# Reading a minibinder's interface with the nitrite reductase small subunit

The target is the small subunit of nitrite reductase (NAD(P)H): MSQQWKAICKVTDIPVLGSRVVHRANQPNVAIFRNSEDKVFALLDRCPHKGGPLSQGIVFGERVACPLHNWNIQLDSGSAVAPDEGCTQKFSVKLEDGQVYLDAAELNVIMLSEAAAA

The starting binder has 68 residues: SAEKIMKEFLILLERIKKMSLKKKKKYFKILVNAFKERIKEFKEDGRELRLEVNKEIKEFKKKQLGYQ

Structure prediction before any mutation:
Amino acid sequence: MSQQWKAICKVTDIPVLGSRVVHRANQPNVAIFRNSEDKVFALLDRCPHKGGPLSQGIVFGERVACPLHNWNIQLDSGSAVAPDEGCTQKFSVKLEDGQVYLDAAELNVIMLSEAAAA
Amino acid sequence: SAEKIMKEFLILLERIKKMSLKKKKKYFKILVNAFKERIKEFKEDGRELRLEVNKEIKEFKKKQLGYQ
């Protein structure tokens, strides 16, 4: 049994077309996004370009525009929209009865894995 | 749909109106760019959507950014 879900918040706790930040001890923050259809996505709160805080960006459809240099990041994959390149970490999300869960094992990923990701 | 795209645009525009002037200018530029791309990718007739978005952009520039 490799998957353990951690309750984070209710969907309604996330601003529509906005985000909520999950803080982790000694690890980068996780941004949880909500679009206008109440779909929920979770990405590392770090733009693949120069580390801009995606949680402070503009959410539209299934993308977020980073506030630093206006890169568009796909919420369902963490990948930059062409012609930009790169990706940030995507976190698994489960919704159940209006409750948002994240995968506990993903939240505890070691920093070495982050450095090797592309 | 066009109605969903326009609704999202208006929600975000109203949120930007509440920001400081410096942030208002920055985020408005990001919003306009994002929705130009979204309308270009819209697979249905986007003519009316484009007109409505452009009208709101013009009003925002005038009333919120001090343009003529």

The site includes target strand residues Leu17, Ile58, Val59, Phe60 and Arg63, with Val16, Ser36, Glu37, Gln56, Gly61, Glu62 and Pro67 in loops. The binder approaches with its first two helices.

Every structure and outcome here is computed, and none is measured. Each step mutates the binder and is compared with the parent sequence, the best design so far.

## 1. Leu12Tyr + Arg15Lys + Phe35Ile

Leu12 rests against target Leu17 and Ile58, Arg15 hydrogen-bonds to the backbone of target Val16 and Leu17, and Phe35 meets target Phe60. How would these mutations change the interaction?

Prediction: They would weaken it greatly, leaving no reliable placement. Bulky tyrosine or branched isoleucine may fit poorly, but neither is tested alone.

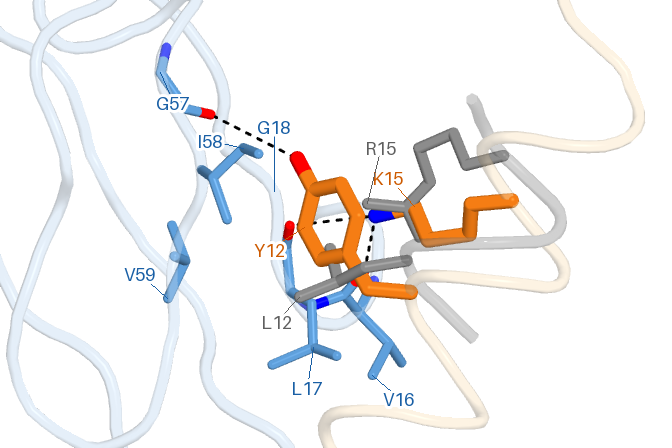
Leu12Tyr and Arg15Lys near target Val16, Leu17 and Ile58, with old side chains gray, new ones orange and the target blue. Only one of the repeated predictions is pictured each time, with dashes for its possible hydrogen bonds; the description keeps to bonds found in a majority of the models.

## 2. Phe35Met + Glu41Arg

Phe35 lies against target Phe60, and Glu41 forms a salt bridge with target Arg63. Does this variant show enhanced affinity over the parent sequence?

Prediction: No, diminished. Met35 still meets Phe60, which gains contacts from the first helix but loses binder Ala34. Arg41 puts positive charge beside Arg63, so repulsion is a plausible cause.

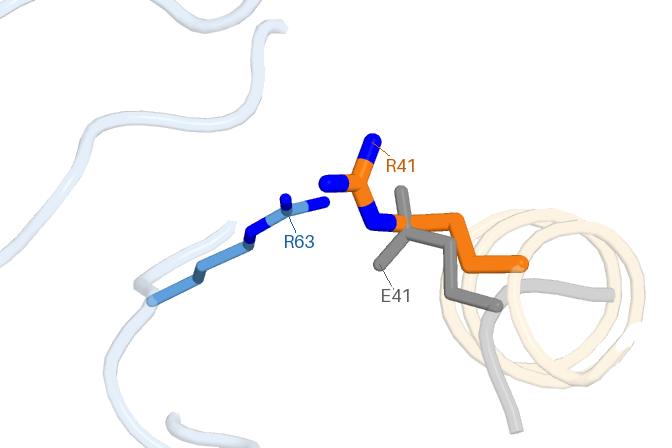
Glu41Arg beside target Arg63.

## 3. Arg15Lys + Glu41Gln

Arg15 bonds to the target backbone, while Glu41 pairs with target Arg63. Does binding get worse or better?

Prediction: Most likely neither. Lys15 keeps the backbone bonds, and Gln41 has no lasting contact. The salt bridge appears dispensable, suggesting that its loss alone does not explain step 2.

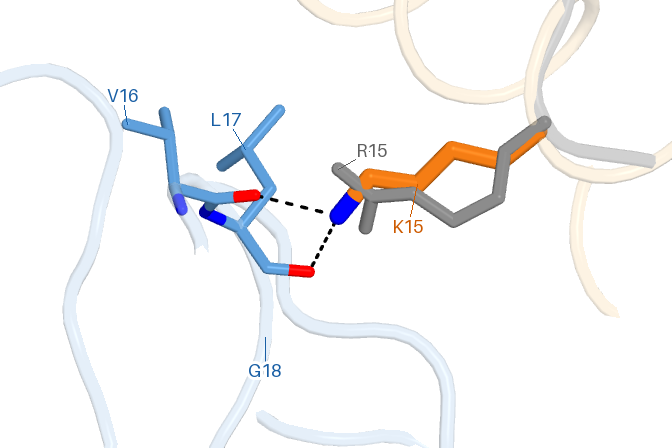
Arg15Lys near target Val16 and Leu17.

## 4. Leu31Ala + Ala34Leu

On the second helix, Leu31 touches target Ile58 and Ala34 touches target Phe60. Where does this variant land relative to the parent sequence?

Prediction: Far below it, with no dependable binding position. Shortening Leu31 may leave a hollow, while enlarging Ala34 may hold the helix away from the target.

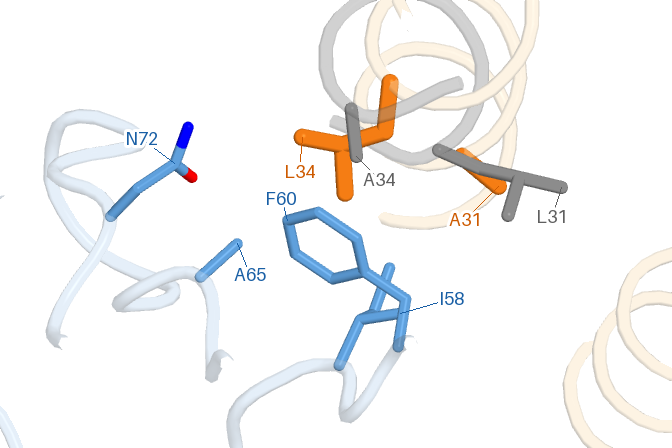
Leu31Ala and Ala34Leu near target Ile58 and Phe60.

## 5. Tyr27Phe + Asn33Ala + Ala34Glu

Tyr27 bonds to the backbone of target Gln56 and leans on target Ile58. Asn33 grazes target Asn70, and Ala34 adjoins target Phe60. What would these mutations do to the interaction?

Prediction: They would weaken it sharply, and no convincing complex emerges. Phenylalanine lacks the hydrogen-bonding hydroxyl, and glutamate brings bulk and charge to a nonpolar contact. Either could be costly.

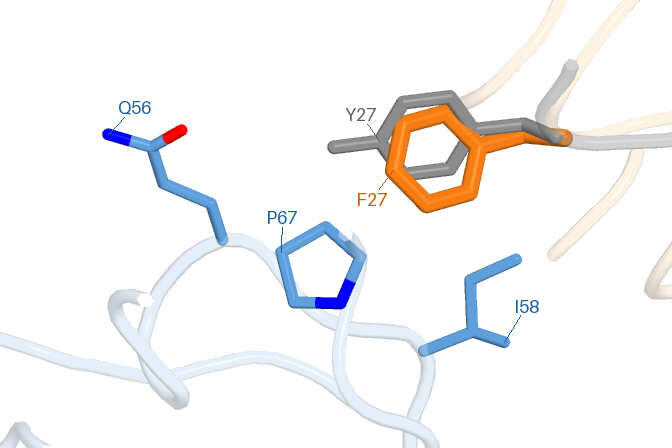
Tyr27Phe near target Gln56, Ile58 and Pro67.

## 6. Leu12Arg + Ala34Leu

Leu12 covers target Leu17 and Ile58, while Ala34 sits against target Phe60. Is affinity enhanced over the parent sequence?

Prediction: No, greatly diminished, with the placement uncertain. Arginine may be hard to bury here. Every enlargement of Ala34 has also accompanied a large loss, hinting at limited room, though always alongside other mutations.

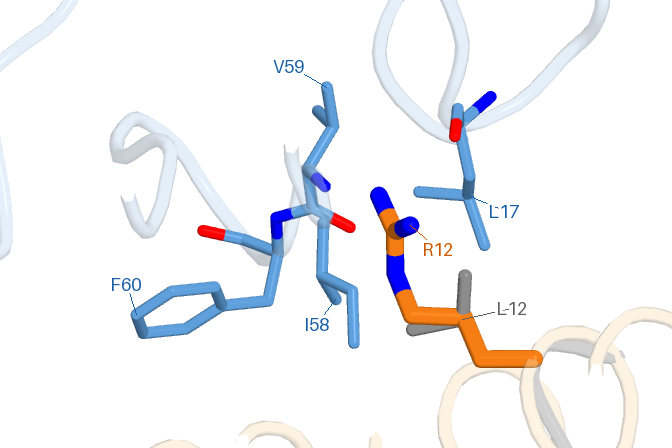
Leu12Arg laid onto the parent sequence's pose, near target Leu17, Ile58 and Phe60.

## 7. Leu12Ile + Arg15Leu + Phe35Tyr

Leu12 and Phe35 contact the target's hydrophobic strands, and Arg15 bonds to its backbone. Is binding better or worse with this variant?

Prediction: Much worse, most likely, with no trustworthy arrangement. A leucine side chain cannot donate Arg15's hydrogen bonds, and the other substitutions may disturb the packing.

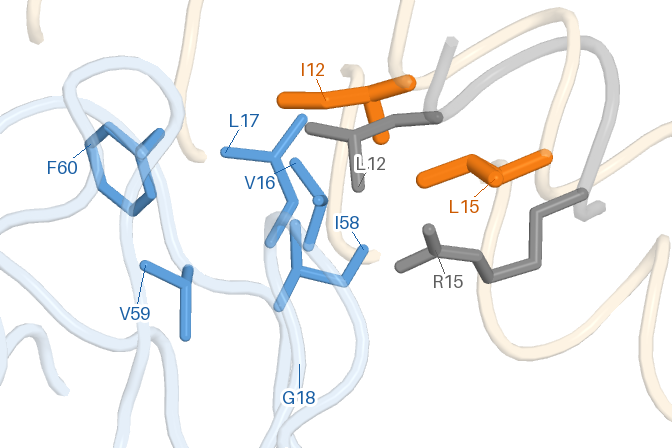
Leu12Ile and Arg15Leu near target Val16, Leu17 and Ile58.

## 8. Ile16Leu + Tyr27His

Ile16 only brushes target Ile58. Tyr27 packs against that residue and bonds to the backbone of target Gln56. Where does this variant stand against the parent sequence?

Prediction: Far below it. His27 keeps both of tyrosine's interactions, and Leu16 loses only a marginal touch. The contacts do not explain so large a drop.

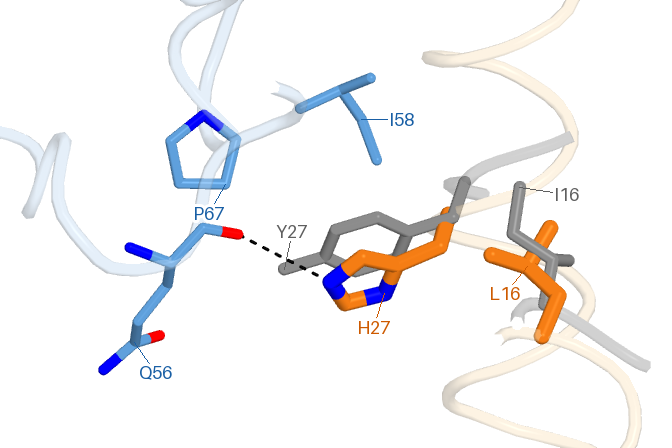
Tyr27His and Ile16Leu near target Gln56, Ile58 and Pro67.

## 9. Arg38Tyr + Phe42Lys

Arg38, on the second helix, skims target Phe60 and Gly61. Phe42, in the following loop, makes no lasting target contact. How would these mutations alter the interaction?

Prediction: They would strengthen it, and this variant becomes the parent sequence. Tyr38 settles against Phe60 and Gly61, while Lys42 has no steady partner. A flat ring plausibly suits the surface that glycine leaves open, although the lysine may contribute too.

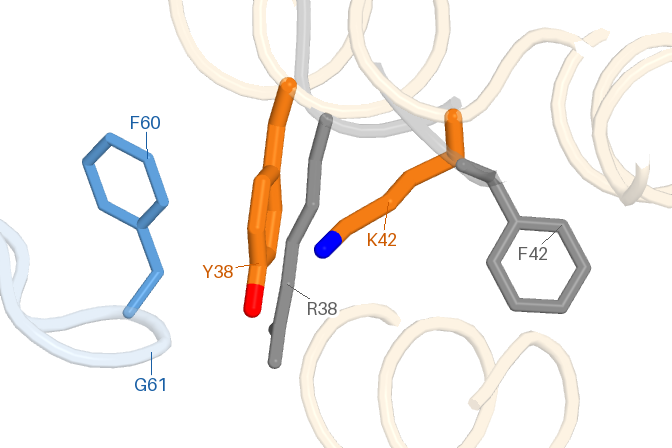
Arg38Tyr and Phe42Lys, with target Phe60 and Gly61.

## 10. Lys29Arg + Phe35Ala

Lys29 has no regular target partner, whereas Phe35 presses against target Phe60. Does this variant have higher affinity than the parent sequence?

Prediction: Yes, higher, and both mutations carry forward. Arg29 stays free, and Ala35 still touches Phe60. Binder Phe9 and Leu31 now reach that ring, and Tyr27 packs against target Gln56. Meanwhile Leu12 and Leu31 leave target Ile58, and Ala34 leaves Phe60.

Alanine may let Phe60 nestle between the helices. That would fit the poorer variants carrying the larger isoleucine, methionine or tyrosine here, though none isolates this position.

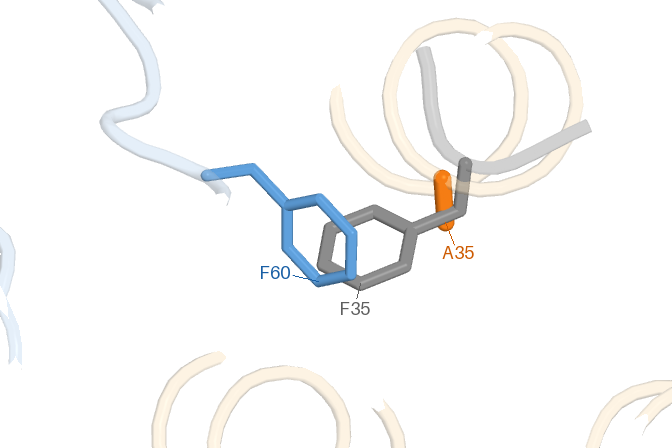
Phe35Ala beside target Phe60.

## 11. Leu12His + Glu37Ser + Glu41Asp

Leu12 now touches only target Leu17. The binder's Glu37 grazes target Arg63 and Asn72, and Glu41 pairs with Arg63. Does binding worsen or improve?

Prediction: It most likely improves, giving a new parent sequence. His12 packs against target Leu17 and Ile58 and hydrogen-bonds to the backbone of Val59. Ser37 bonds to Arg63, while Asp41 keeps the salt bridge and adds packing. Binder Leu31 regains Ile58, though Tyr27 loses its packing on Gln56.

Histidine may offer a polar group at a reach that tyrosine, arginine and isoleucine cannot match, but the gain belongs to the three mutations together.

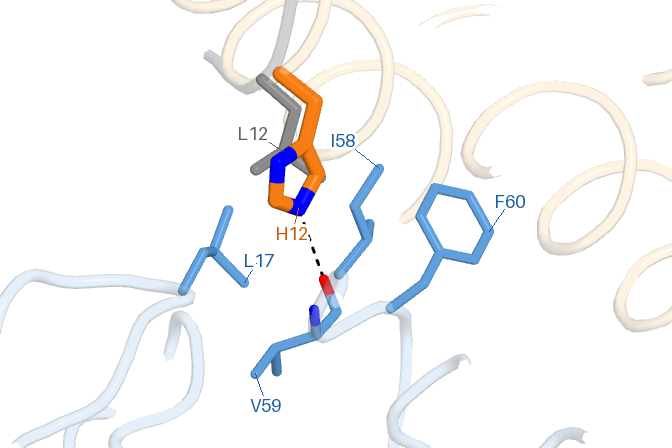
Leu12His near target Leu17, Ile58 and Val59.

## 12. Lys4Ile + Val53Ile

Lys4 lies along the target's Glu37 and forms a salt bridge with it. Val53, on the third helix, has no steady target contact. Where does this variant land?

Prediction: On par, so the parent sequence stays. Ile4 keeps the packing without the charge, and Ile53 remains uninvolved. This salt bridge seems to add little, perhaps because water competes for it.

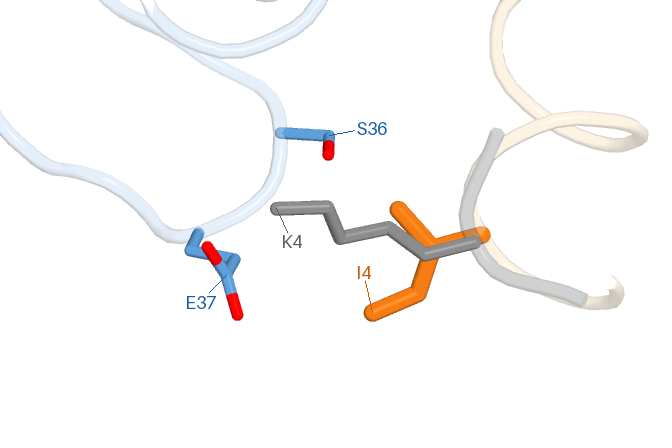
Lys4Ile near target Ser36 and Glu37.

## 13. Arg15Lys + Glu44Ile

Arg15 now bonds to the backbone of target Val16, while loop residue Glu44 has no lasting target partner. How would these mutations affect the interaction?

Prediction: They likely wouldn't change it, and neither is kept. Lys15 preserves the bond, and Ile44 stays free. As in step 3, either long, positive donor appears to serve.

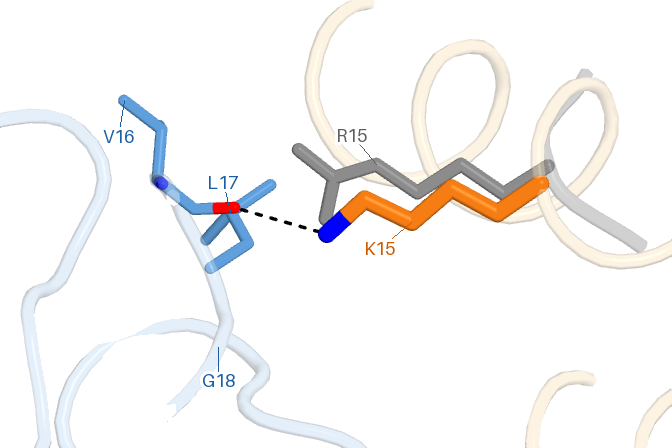
Arg15Lys beside target Val16, Leu17 and Gly18.

## 14. Lys4Arg + Lys63Glu

Lys4 pairs with the target's Glu37, and the binder's Lys63, on the third helix, has no steady target contact. Is affinity enhanced?

Prediction: No, comparable, and the parent sequence stands. Arg4 keeps that pairing and adds a salt bridge to target Glu62 and a hydrogen bond to target Ser36. Binder Asn33 gains a bond to the backbone of target Asn70, while Glu63 stays free. The new polar contacts may only repay the cost of displacing water.

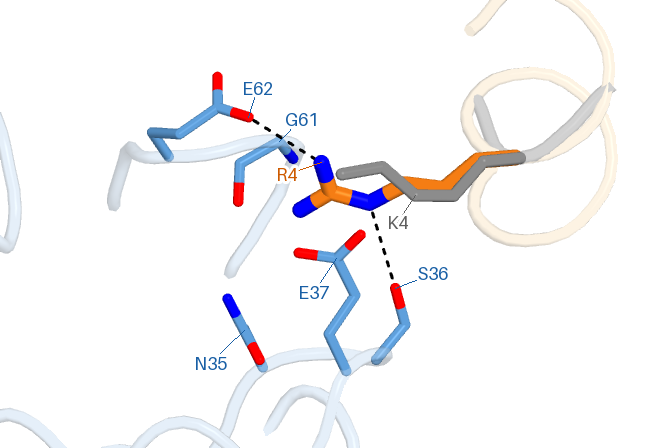
Lys4Arg near target Ser36, Glu37 and Glu62.

## 15. Ile11Leu + Arg29Lys

Ile11 rests on target Leu17, and Arg29 now brushes target Asn70. Does binding get better or worse?

Prediction: Most likely neither, and the variant is set aside. Leu11 and Lys29 repeat those contacts with similar chemistry. Since restoring lysine shows no evident cost, Phe35Ala is the likelier source of the gain in step 10.

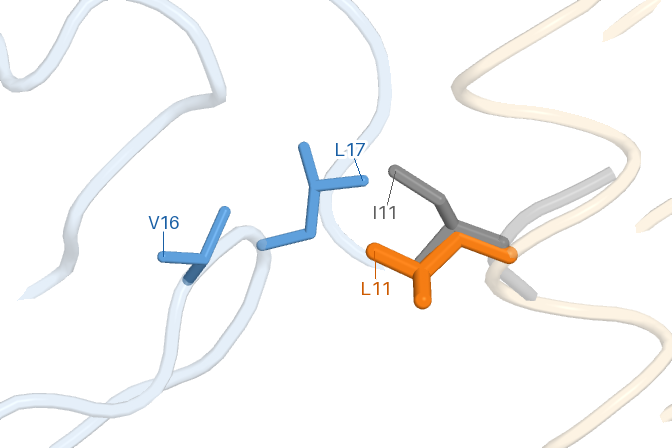
Ile11Leu near target Val16 and Leu17.

## 16. Lys40Arg + Glu44Val + Asp45Lys

Lys40, on the second helix, and loop residues Glu44 and Asp45 all lack steady target contacts. Where does this variant fall relative to the parent sequence?

Prediction: On par, and it is not adopted. The replacements also stay clear of the target, which probably explains why the shift in charge matters little.

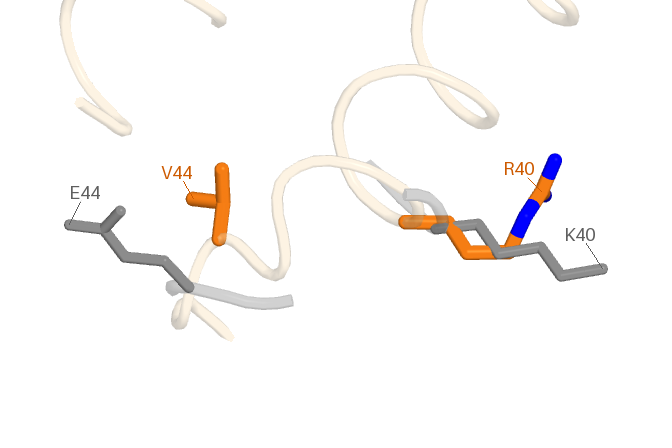
Lys40Arg and Glu44Val, with no target residue close enough to be drawn.

## What the target wants from a binder

The best design comes from step 11 and carries Leu12His + Lys29Arg + Phe35Ala + Glu37Ser + Arg38Tyr + Glu41Asp + Phe42Lys: SAEKIMKEFLIHLERIKKMSLKKKKKYFRILVNAAKSYIKDKKEDGRELRLEVNKEIKEFKKKQLGYQ

It is predicted to bind far better than the starting binder, with a confidently modelled interface. In that model, Tyr38 also reaches target Glu62 and Arg63, and Lys42 forms a salt bridge with Glu62.

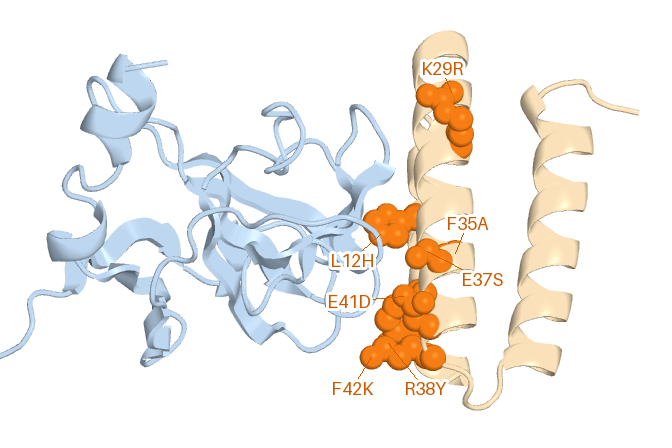
The final complex, with the target pale blue, the binder pale orange and side chains that differ from the start as orange spheres.

The predictions favor close, largely nonpolar packing around target Leu17, Ile58 and Phe60. Binder Ile5, Phe9, Ile11, Ile30 and Leu31 supply it, together with a small residue at 35 and an aromatic ring at 38.

They also favor hydrogen bonds to the target backbone, from Glu8, His12, Tyr27 and arginine or lysine at 15. Short polar partners, Ser37 and Asp41, suit target Arg63. Position 4 tolerates varied chemistry, as does loop position 44.

The predictions argue against enlarging Ala34, shortening Leu31, replacing Tyr27, removing the donor at 15 or setting a positive charge at 41. They likewise disfavor tyrosine, arginine or isoleucine at 12. Each warning remains an inference, because these mutations always come in combination.